Client: The target is the large ribosomal subunit protein uL29, possibly only one domain of it: MKTSEILELSTDEIVSRISEEKANLTRLKFAHAVSAIENPSRISKVRKDIARLNTELTKRKAEAKASAESESASETE
The starting binder is an antibody Fv, with heavy chain HC and light chain LC, each numbered sequentially: VH: EVQLVESGGGLVQPGGSLRLSCAASGFYLSYNPIHWVRQAPGKGLEWVASIYPLVDYISYADSVKGRFTISADTSKNTAYLQMNSLRAEDTAVYYCARLSDFVSSGGGRHYGIAYWGQGTLVTVSS VL: DIQMTQSPSSLSASVGDRVTITCRASQSIGDYLAWYQQKPGKAPKLLIYSASRLKSGVPSRFSGSRSGTDFTLTISSLQPEDFATYYCQQTYRQFRLTFGQGTKVEIK

Co-folded model of the target and the binder:
Amino acid sequence: MKTSEILELSTDEIVSRISEEKANLTRLKFAHAVSAIENPSRISKVRKDIARLNTELTKRKAEAKASAESESASETE
Amino acid sequence: EVQLVESGGGLVQPGGSLRLSCAASGFYLSYNPIHWVRQAPGKGLEWVASIYPLVDYISYADSVKGRFTISADTSKNTAYLQMNSLRAEDTAVYYCARLSDFVSSGGGRHYGIAYWGQGTLVTVSS
Amino acid sequence: DIQMTQSPSSLSASVGDRVTITCRASQSIGDYLAWYQQKPGKAPKLLIYSASRLKSGVPSRFSGSRSGTDFTLTISSLQPEDFATYYCQQTYRQFRLTFGQGTKVEIK
Repeated sequence: MKTSEILELSTDEIVSRISEEKANLTRLKFAHAVSAIENPSRISKVRKDIARLNTELTKRKAEAKASAESESASETE
Repeated sequence: EVQLVESGGGLVQPGGSLRLSCAASGFYLSYNPIHWVRQAPGKGLEWVASIYPLVDYISYADSVKGRFTISADTSKNTAYLQMNSLRAEDTAVYYCARLSDFVSSGGGRHYGIAYWGQGTLVTVSS
Repeated sequence: DIQMTQSPSSLSASVGDRVTITCRASQSIGDYLAWYQQKPGKAPKLLIYSASRLKSGVPSRFSGSRSGTDFTLTISSLQPEDFATYYCQQTYRQFRLTFGQGTKVEIK
């Protein structure tokens, strides 16, 4: 997945996609273990996509926390 | 399809308590800010409380602070509003609402409440 | 808190009239403003977000604009189904919402 495609996803969609790709990774690891036919570069690509999705999720969590803290400071005024 | 369904409204005496529920479907409660907004008969919209489970953030309107508690059970995808020490001025239809995010191609995020429940009536009367 | 002062509180107009409702923010909020329509016994319906962007499915006779902290909802040609109460709401604060007092539009 391209970074630009990830930026267009909602936070819900990012979480769902991480879950899907983790299941896909488990499936690919199993196929590789039993047949040794599965392409290792597919496993690497799926791990990369999971890492990119998690990076964006972490960024959004940090942004939401910063926004909440800013609004909390205003509220106490 | 995104849906919000409120329940738990009813008639209660002043000083009493009620617990409202907001059952969400079509989205994950954990990753969306959820709001309670009330409307007294013949009056305008008044924000009551907000919860954002992702960042453990909760906020309350001054009129309800100390009396109302907002919470969420993410395993049931349901938000709650515990209302204690109820007063006549708390009489209203209570809406559960989700703040929706409208993303532009320029990267700007814009907000509006596109999803409202049908509301649940709370009447506080002797 | 950001106060939203809406005017008029009510108005009467005929089918086909141009109707204008205004909302003033107590501080700069950029374009972070939404407009809602509410009919009796129903939840509010989002019409406009980001001050001027029409939500999908909303008729093109509705429009919004901003000048500084003054915001305007316009109905270019009032229809019978536009009889409702209209609210503005600042979206600048995501966790502390404030609404205008509402404008009741009545058909003559």
How does it sit on the target?

Consultant: It lies across helical parts of uL29, touching one stretch around T11 to V15 and another from R60 to E75. HC Y28 and Y31 lean on the target's D12, T11 and V15, and HC N32 hydrogen-bonds to D12. HC Y52, L54, V55 and Y57 line up along K61, A64, K65, A68 and S72. HC R109 sits near R60, a like charge. On the light chain, R93 and F95 lie against E71, F95 also covers A68, Q94 bonds to S67, and R96 forms a salt bridge with E75. Everything here, structures and outcomes alike, is computed by a model; nothing is measured, and real binding is unknown.

Client: Following HC Y52→I / LC F95→L, how does the binder compare with the template in its binding to the target?

Consultant: It is predicted to bind worse, so the starting design remains the template. Y52 rests on the target's A64, and F95 covers A68 and E71. The variant has no dependable modelled pose, so its new contacts can't be read. Both mutations swap an aromatic ring for a smaller aliphatic chain, and the lost surface may be the cost, though the two aren't separated.

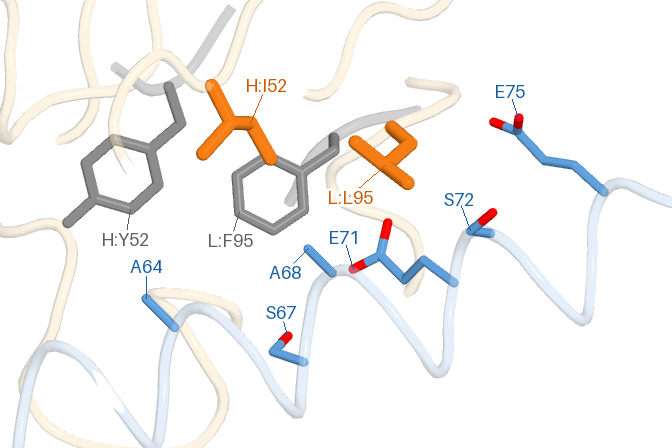
HC Y52→I and LC F95→L near the target's A64, A68 and E71, with old side chains gray, new ones orange and target residues blue. Throughout, dashed lines are the polar contacts of just the one model drawn; the discussion ignores those that don't recur across predictions.

Client: With respect to the target, is the HC L54→F / LC F95→Y design predicted to be an improvement on the template?

Consultant: Yes, a large improvement, and it becomes the template. L54 touches only the target's K61, whereas F54 spreads over T11, L57 and K61. Y95 keeps F95's contacts with A68 and E71, including the backbone hydrogen bond to E71. The broader reach of F54 is the likelier source of the gain, but the mutations come together, so that stays an inference.

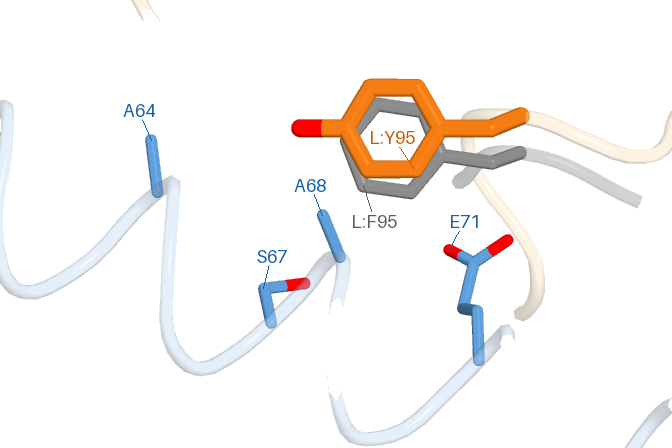
LC F95→Y beside the target's A64, S67, A68 and E71.

Client: Would the HC F54→V / HC V55→T design outcompete the template for the target?

Consultant: No, it is predicted to lose by a wide margin, and the template stays. F54 covers the target's T11, L57 and K61; V55 lies against K61, A64 and K65. The model offers no trustworthy pose for the variant. Valine is much smaller than phenylalanine, and threonine is more polar than valine, so a loss of hydrophobic contact plausibly explains the drop.

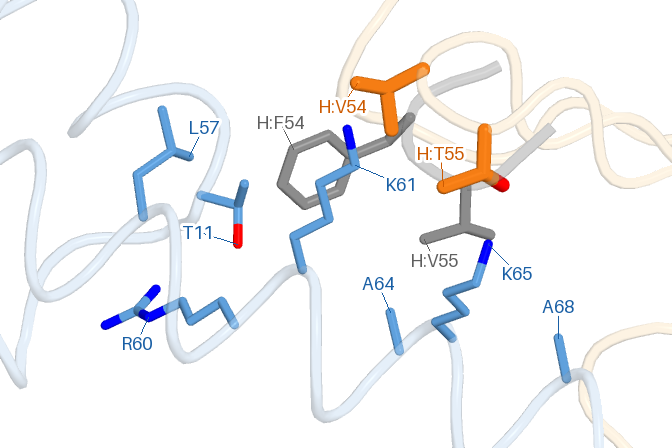
HC F54→V and V55→T, laid onto the earlier design's pose, near the target's T11, L57, K61, A64 and K65.

Client: How would you classify the effect of HC F27→Y / HC Y28→F on interface affinity: enhancing, neutral or detrimental?

Consultant: Detrimental, by prediction, so the template is unchanged. Y27 makes more of the target's D12 than F27 does, but F28 keeps only V15, losing Y28's packing on D12 and its backbone hydrogen bond there. Elsewhere, HC V103 gains E8 while F54 loses T11. The weaker hold of residue 28 on D12 may outweigh the gains.

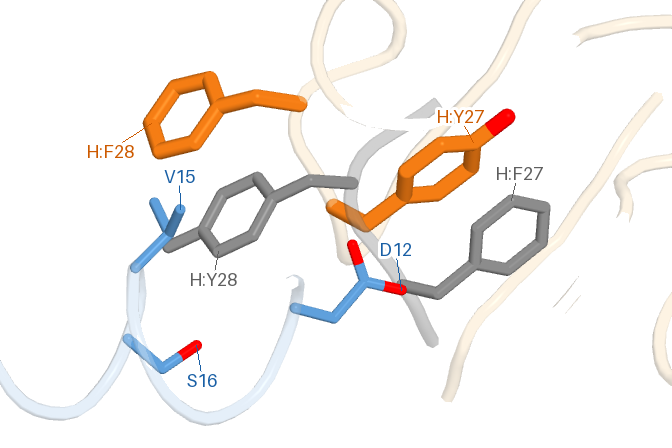
HC F27→Y and Y28→F beside the target's D12, V15 and S16.

Client: Following HC R109→S / LC R96→Y, how does the binder compare with the template?

Consultant: It is predicted to bind comparably, so the template stays. R109 sits near the target's R60, and S109 has no steady contact. LC R96 gives up its salt bridge with E75, while Y96 lies against both E71 and E75. Removing a like charge and adding ring contact may offset the lost salt bridge.

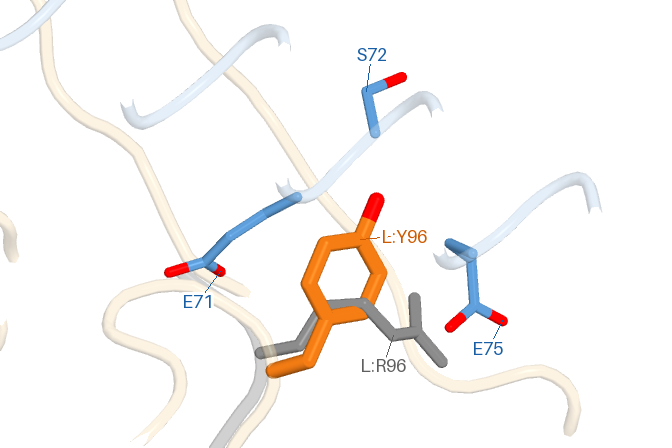
LC R96→Y beside the target's E71, S72 and E75.

Client: Is the HC Y28→T / LC R93→D design predicted to be an improvement on the template?

Consultant: No, a large step backward, and the template holds. Y28 packs on the target's D12 and V15, with a backbone hydrogen bond to D12; LC R93 lies on E71. The variant's pose is too uncertain to read. Threonine offers far less surface than tyrosine, and aspartate puts a negative charge where E71 is already negative. Either could contribute.

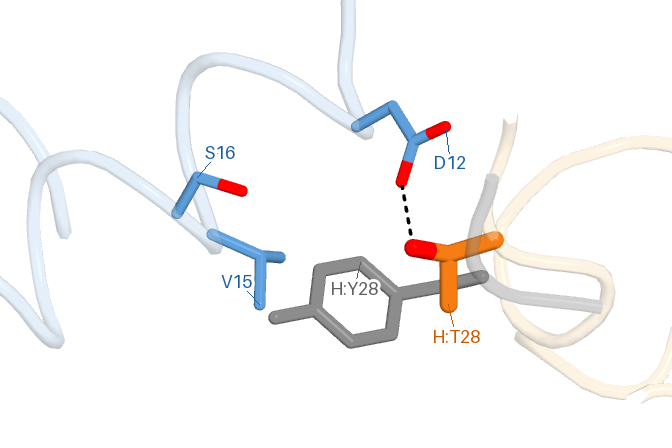
HC Y28→T beside the target's D12, V15 and S16.

Client: Would HC V55→E / HC Y57→V outcompete the template?

Consultant: No, it is expected to lose badly, and the template carries on. V55 touches the target's K61, A64 and K65, and Y57 covers A68 and S72. No reliable contacts are modelled for the replacements. Glutamate's charge could suit the two lysines, so charge alone doesn't account for the result; the loss of Y57's ring is a plausible part of it.

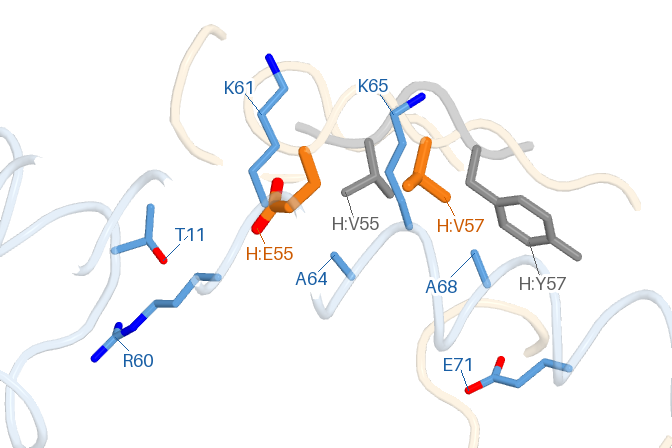
HC V55→E and Y57→V near the target's K61, A64, K65 and A68.

Client: And HC Y28→L / LC R96→N: enhancing, neutral or detrimental to affinity?

Consultant: Neutral, by prediction, so the template stays. L28 keeps the backbone hydrogen bond to the target's D12 and packs there, though it leaves V15. LC N96 replaces the salt bridge with E75 by a hydrogen bond to the same residue. Retaining D12 and E75 as partners may be why little changes.

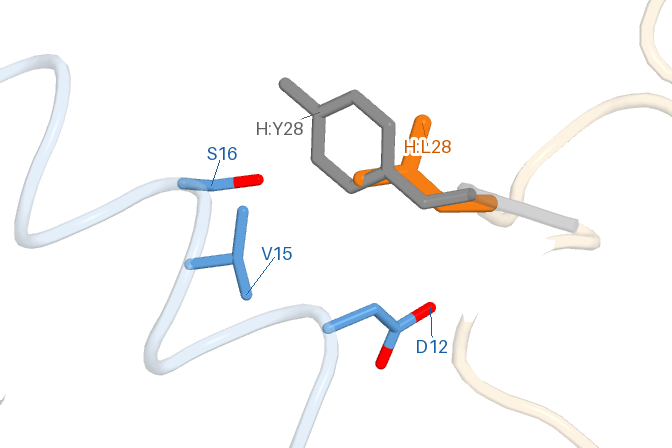
HC Y28→L beside the target's D12, V15 and S16.

Client: Following HC F54→N / HC Y57→F, how does the binder compare with the template?

Consultant: It is predicted to bind far worse, so there is no new template. F54 lies over the target's T11, L57 and K61, and Y57 over A68 and S72; the variant's own contacts are unresolved. Asparagine is small and polar, a poor stand-in for a ring against L57. F57 loses only a hydroxyl, so N54 is the likelier problem, though this isn't isolated.

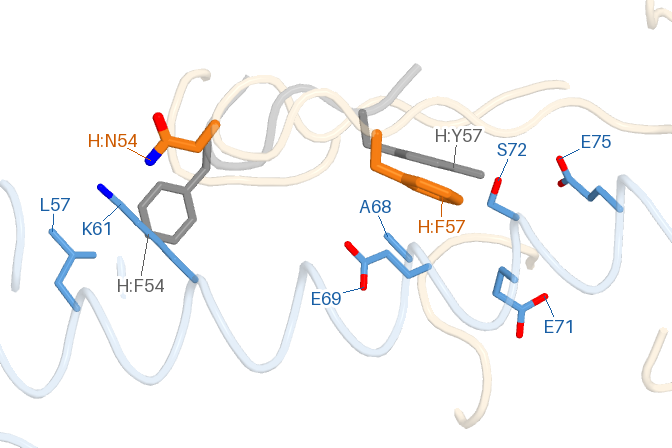
HC F54→N and Y57→F near the target's L57, K61, A68 and S72.

Client: Is HC Y31→W / LC R93→N predicted to be an improvement?

Consultant: No, a large step backward; the template stays. Y31 packs on the target's T11 and V15, and LC R93 on E71. The variant can't be placed with confidence, so the contacts don't settle the cause. Tryptophan's extra bulk may not fit, and asparagine gives up the positive charge beside E71.

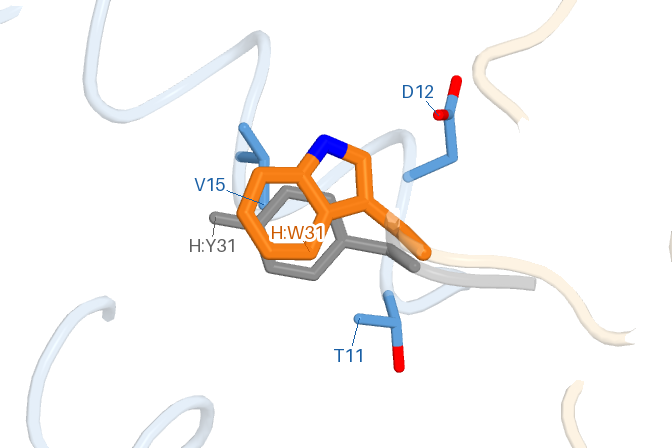
HC Y31→W beside the target's T11, D12 and V15.

Client: Would HC D101→E / LC Q94→I outcompete the template?

Consultant: Yes, plausibly it would, and it becomes the new template. D101 has no steady target contact, while the longer E101 packs on S10 and hydrogen-bonds to T11 and to its backbone. LC I94 keeps the backbone hydrogen bond to E71 that Q94 makes. HC V103 gains E8 and S10, and R109 gains a salt bridge with E63, while Y28, Y31 and F54 each lose a contact. The extra reach of E101 is a reasonable explanation, with I94's share unknown.

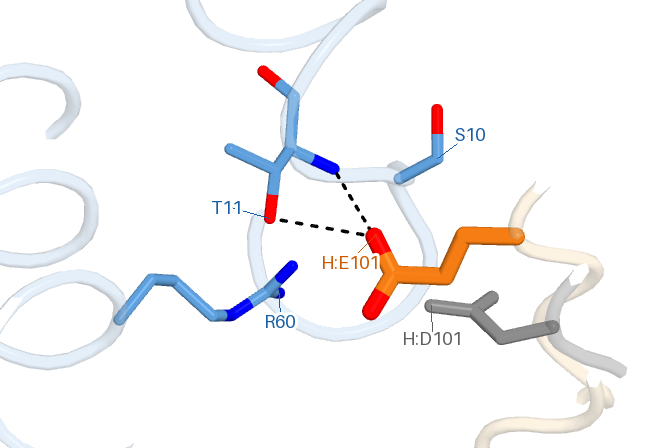
HC D101→E beside the target's S10, T11 and R60.

Client: How does HC Y57→R / LC Y95→F affect affinity: enhancing, neutral or detrimental?

Consultant: Detrimental, by prediction, so the template is kept. R57 still covers the target's A68 and S72 and adds a salt bridge with E75, yet HC K65 loses its own salt bridge to E75. LC F95 keeps A68 and E71 but drops S67, and LC R96 loses a backbone hydrogen bond to E71. The new charge pair may largely replace an old one instead of adding to it.

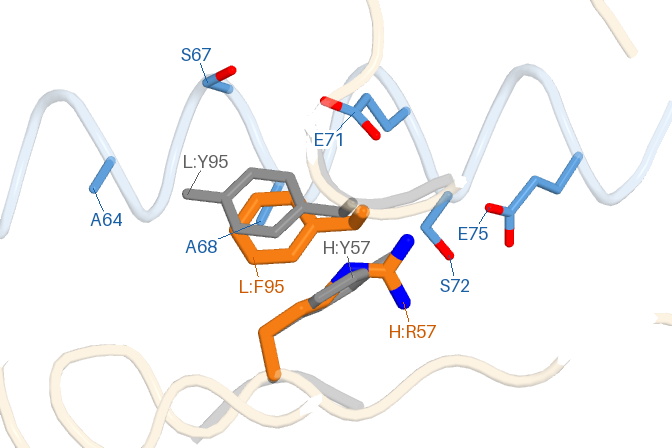
HC Y57→R and LC Y95→F near the target's S67, A68, E71, S72 and E75.

Client: Following HC R109→E / LC R96→F, how does the binder compare with the template?

Consultant: It is predicted to bind worse, so the template stands. R109 now packs on the target's R60 and pairs with E63; E109 has no steady contact. LC F96 lies on E71 and E75 but loses the salt bridge with E75. Y28 and Y31 regain contacts with D12 and T11, while E101 loses its hydrogen bonds to T11. Losing two positive charges facing acidic residues plausibly hurts.

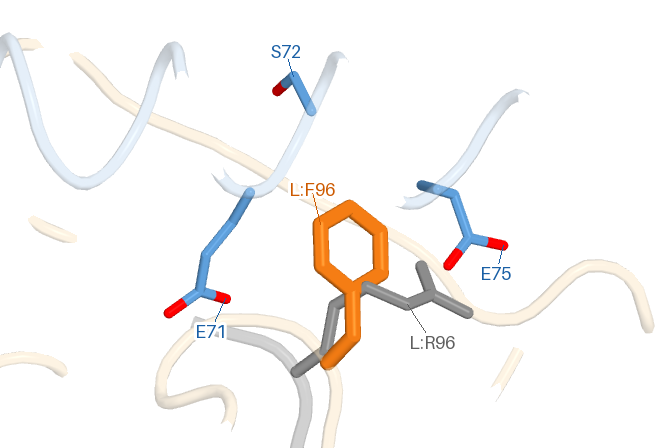
LC R96→F beside the target's E71, S72 and E75.

Client: Is HC N32→S / HC V55→I predicted to be an improvement on the template?

Consultant: Yes, an improvement, and it is the new template. S32 gives up N32's hydrogen bond to the target's D12, but HC R98 now forms a salt bridge with D12. I55 keeps V55's contacts with K61, A64 and K65, and F54 regains T11. The new charge pair may more than repay the lost hydrogen bond; the share due to I55 can't be separated.

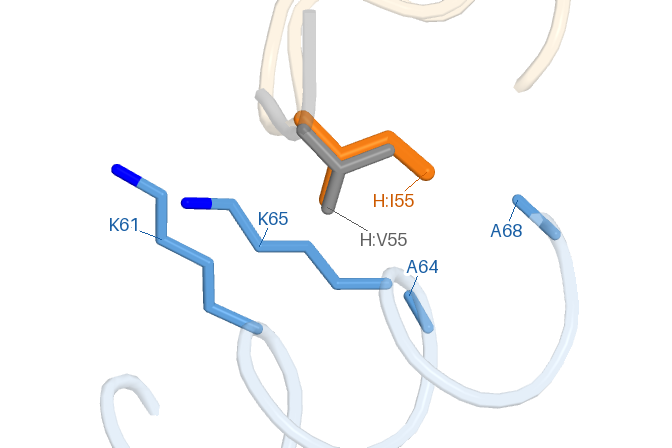
HC V55→I beside the target's K61, A64, K65 and A68.

Client: Would HC F54→R / HC R109→F outcompete the template?

Consultant: No, it is predicted to lose heavily, and the template remains. F54 covers the target's T11, L57 and K61, while R109 packs on R60 and pairs with E63. The variant has no dependable pose. R54 would bring positive charge towards K61, and F109 can't form the salt bridge with E63, so both changes look unfavorable.

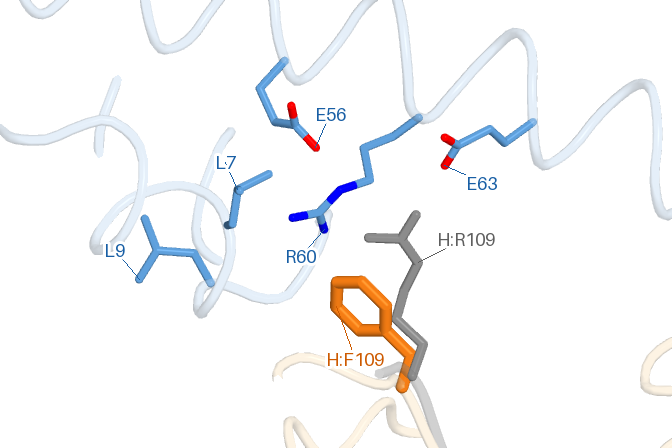
HC R109→F, laid onto the earlier design's pose, near the target's E56, R60 and E63.

Client: And HC V103→L / LC Y95→F: enhancing, neutral or detrimental?

Consultant: Neutral, by prediction, so the template isn't replaced. L103 adds the target's L7 to V103's contact with E8. LC F95 keeps A68, E71 and the backbone hydrogen bond to E71. HC Y52 also picks up A64, and LC R93 a hydrogen bond to S74. These modest extra contacts bring no predicted gain, and the contacts don't show why.

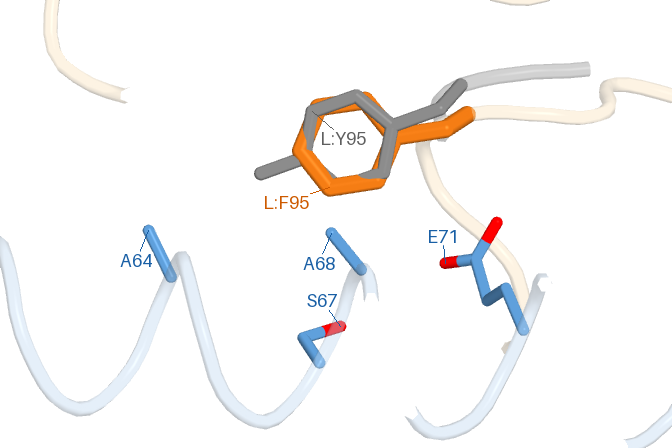
LC Y95→F beside the target's A64, S67, A68 and E71.

Client: Which design stands as the overall best?

Consultant: The one carrying HC N32→S, L54→F, V55→I and D101→E with LC Q94→I and F95→Y. It is predicted to bind far better than the starting design, with moderate confidence in its modelled interface: VH: EVQLVESGGGLVQPGGSLRLSCAASGFYLSYSPIHWVRQAPGKGLEWVASIYPFIDYISYADSVKGRFTISADTSKNTAYLQMNSLRAEDTAVYYCARLSEFVSSGGGRHYGIAYWGQGTLVTVSS VL: DIQMTQSPSSLSASVGDRVTITCRASQSIGDYLAWYQQKPGKAPKLLIYSASRLKSGVPSRFSGSRSGTDFTLTISSLQPEDFATYYCQQTYRIYRLTFGQGTKVEIK

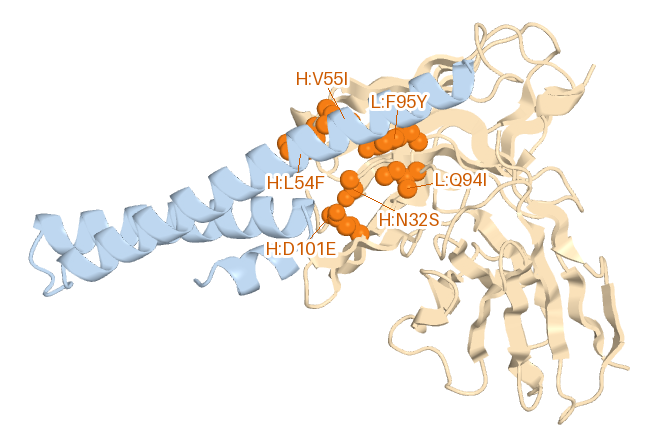
The whole final complex, target pale blue and binder pale orange, with side chains that differ from the start as orange spheres.

Client: What does this target want from a binder?

Consultant: The predictions favor a hydrophobic core flanked by well-placed charges. At HC 54 they favor phenylalanine over T11, L57 and K61; designs with valine, asparagine or arginine there all fall far behind, though each carries a second mutation. At HC 55, a branched aliphatic side chain suits K61, A64 and K65, while threonine and glutamate appear only in poor designs. Tyrosine is the safer choice at HC 57 and HC 31, since every replacement tried comes in a weaker design.

HC 28 is more tolerant: leucine appears in an evenly matched design, threonine in a much weaker one. LC 95 favors an aromatic ring, with little sign that tyrosine and phenylalanine differ much.

Around the edge, charge matters. Glutamate at HC 101 reaches T11, and HC R98 can pair with D12. HC R109 pairs with E63 in the final design; serine there was tolerated in an earlier template, but glutamate and phenylalanine come in weaker designs. LC R93 is best left positive beside E71, while LC 96 tolerates tyrosine or asparagine as well as arginine near E75. The things to avoid are small or polar residues in the core, positive charge at HC 54, and acids facing E71. Because the mutations come in pairs, these are leanings, not proven rules.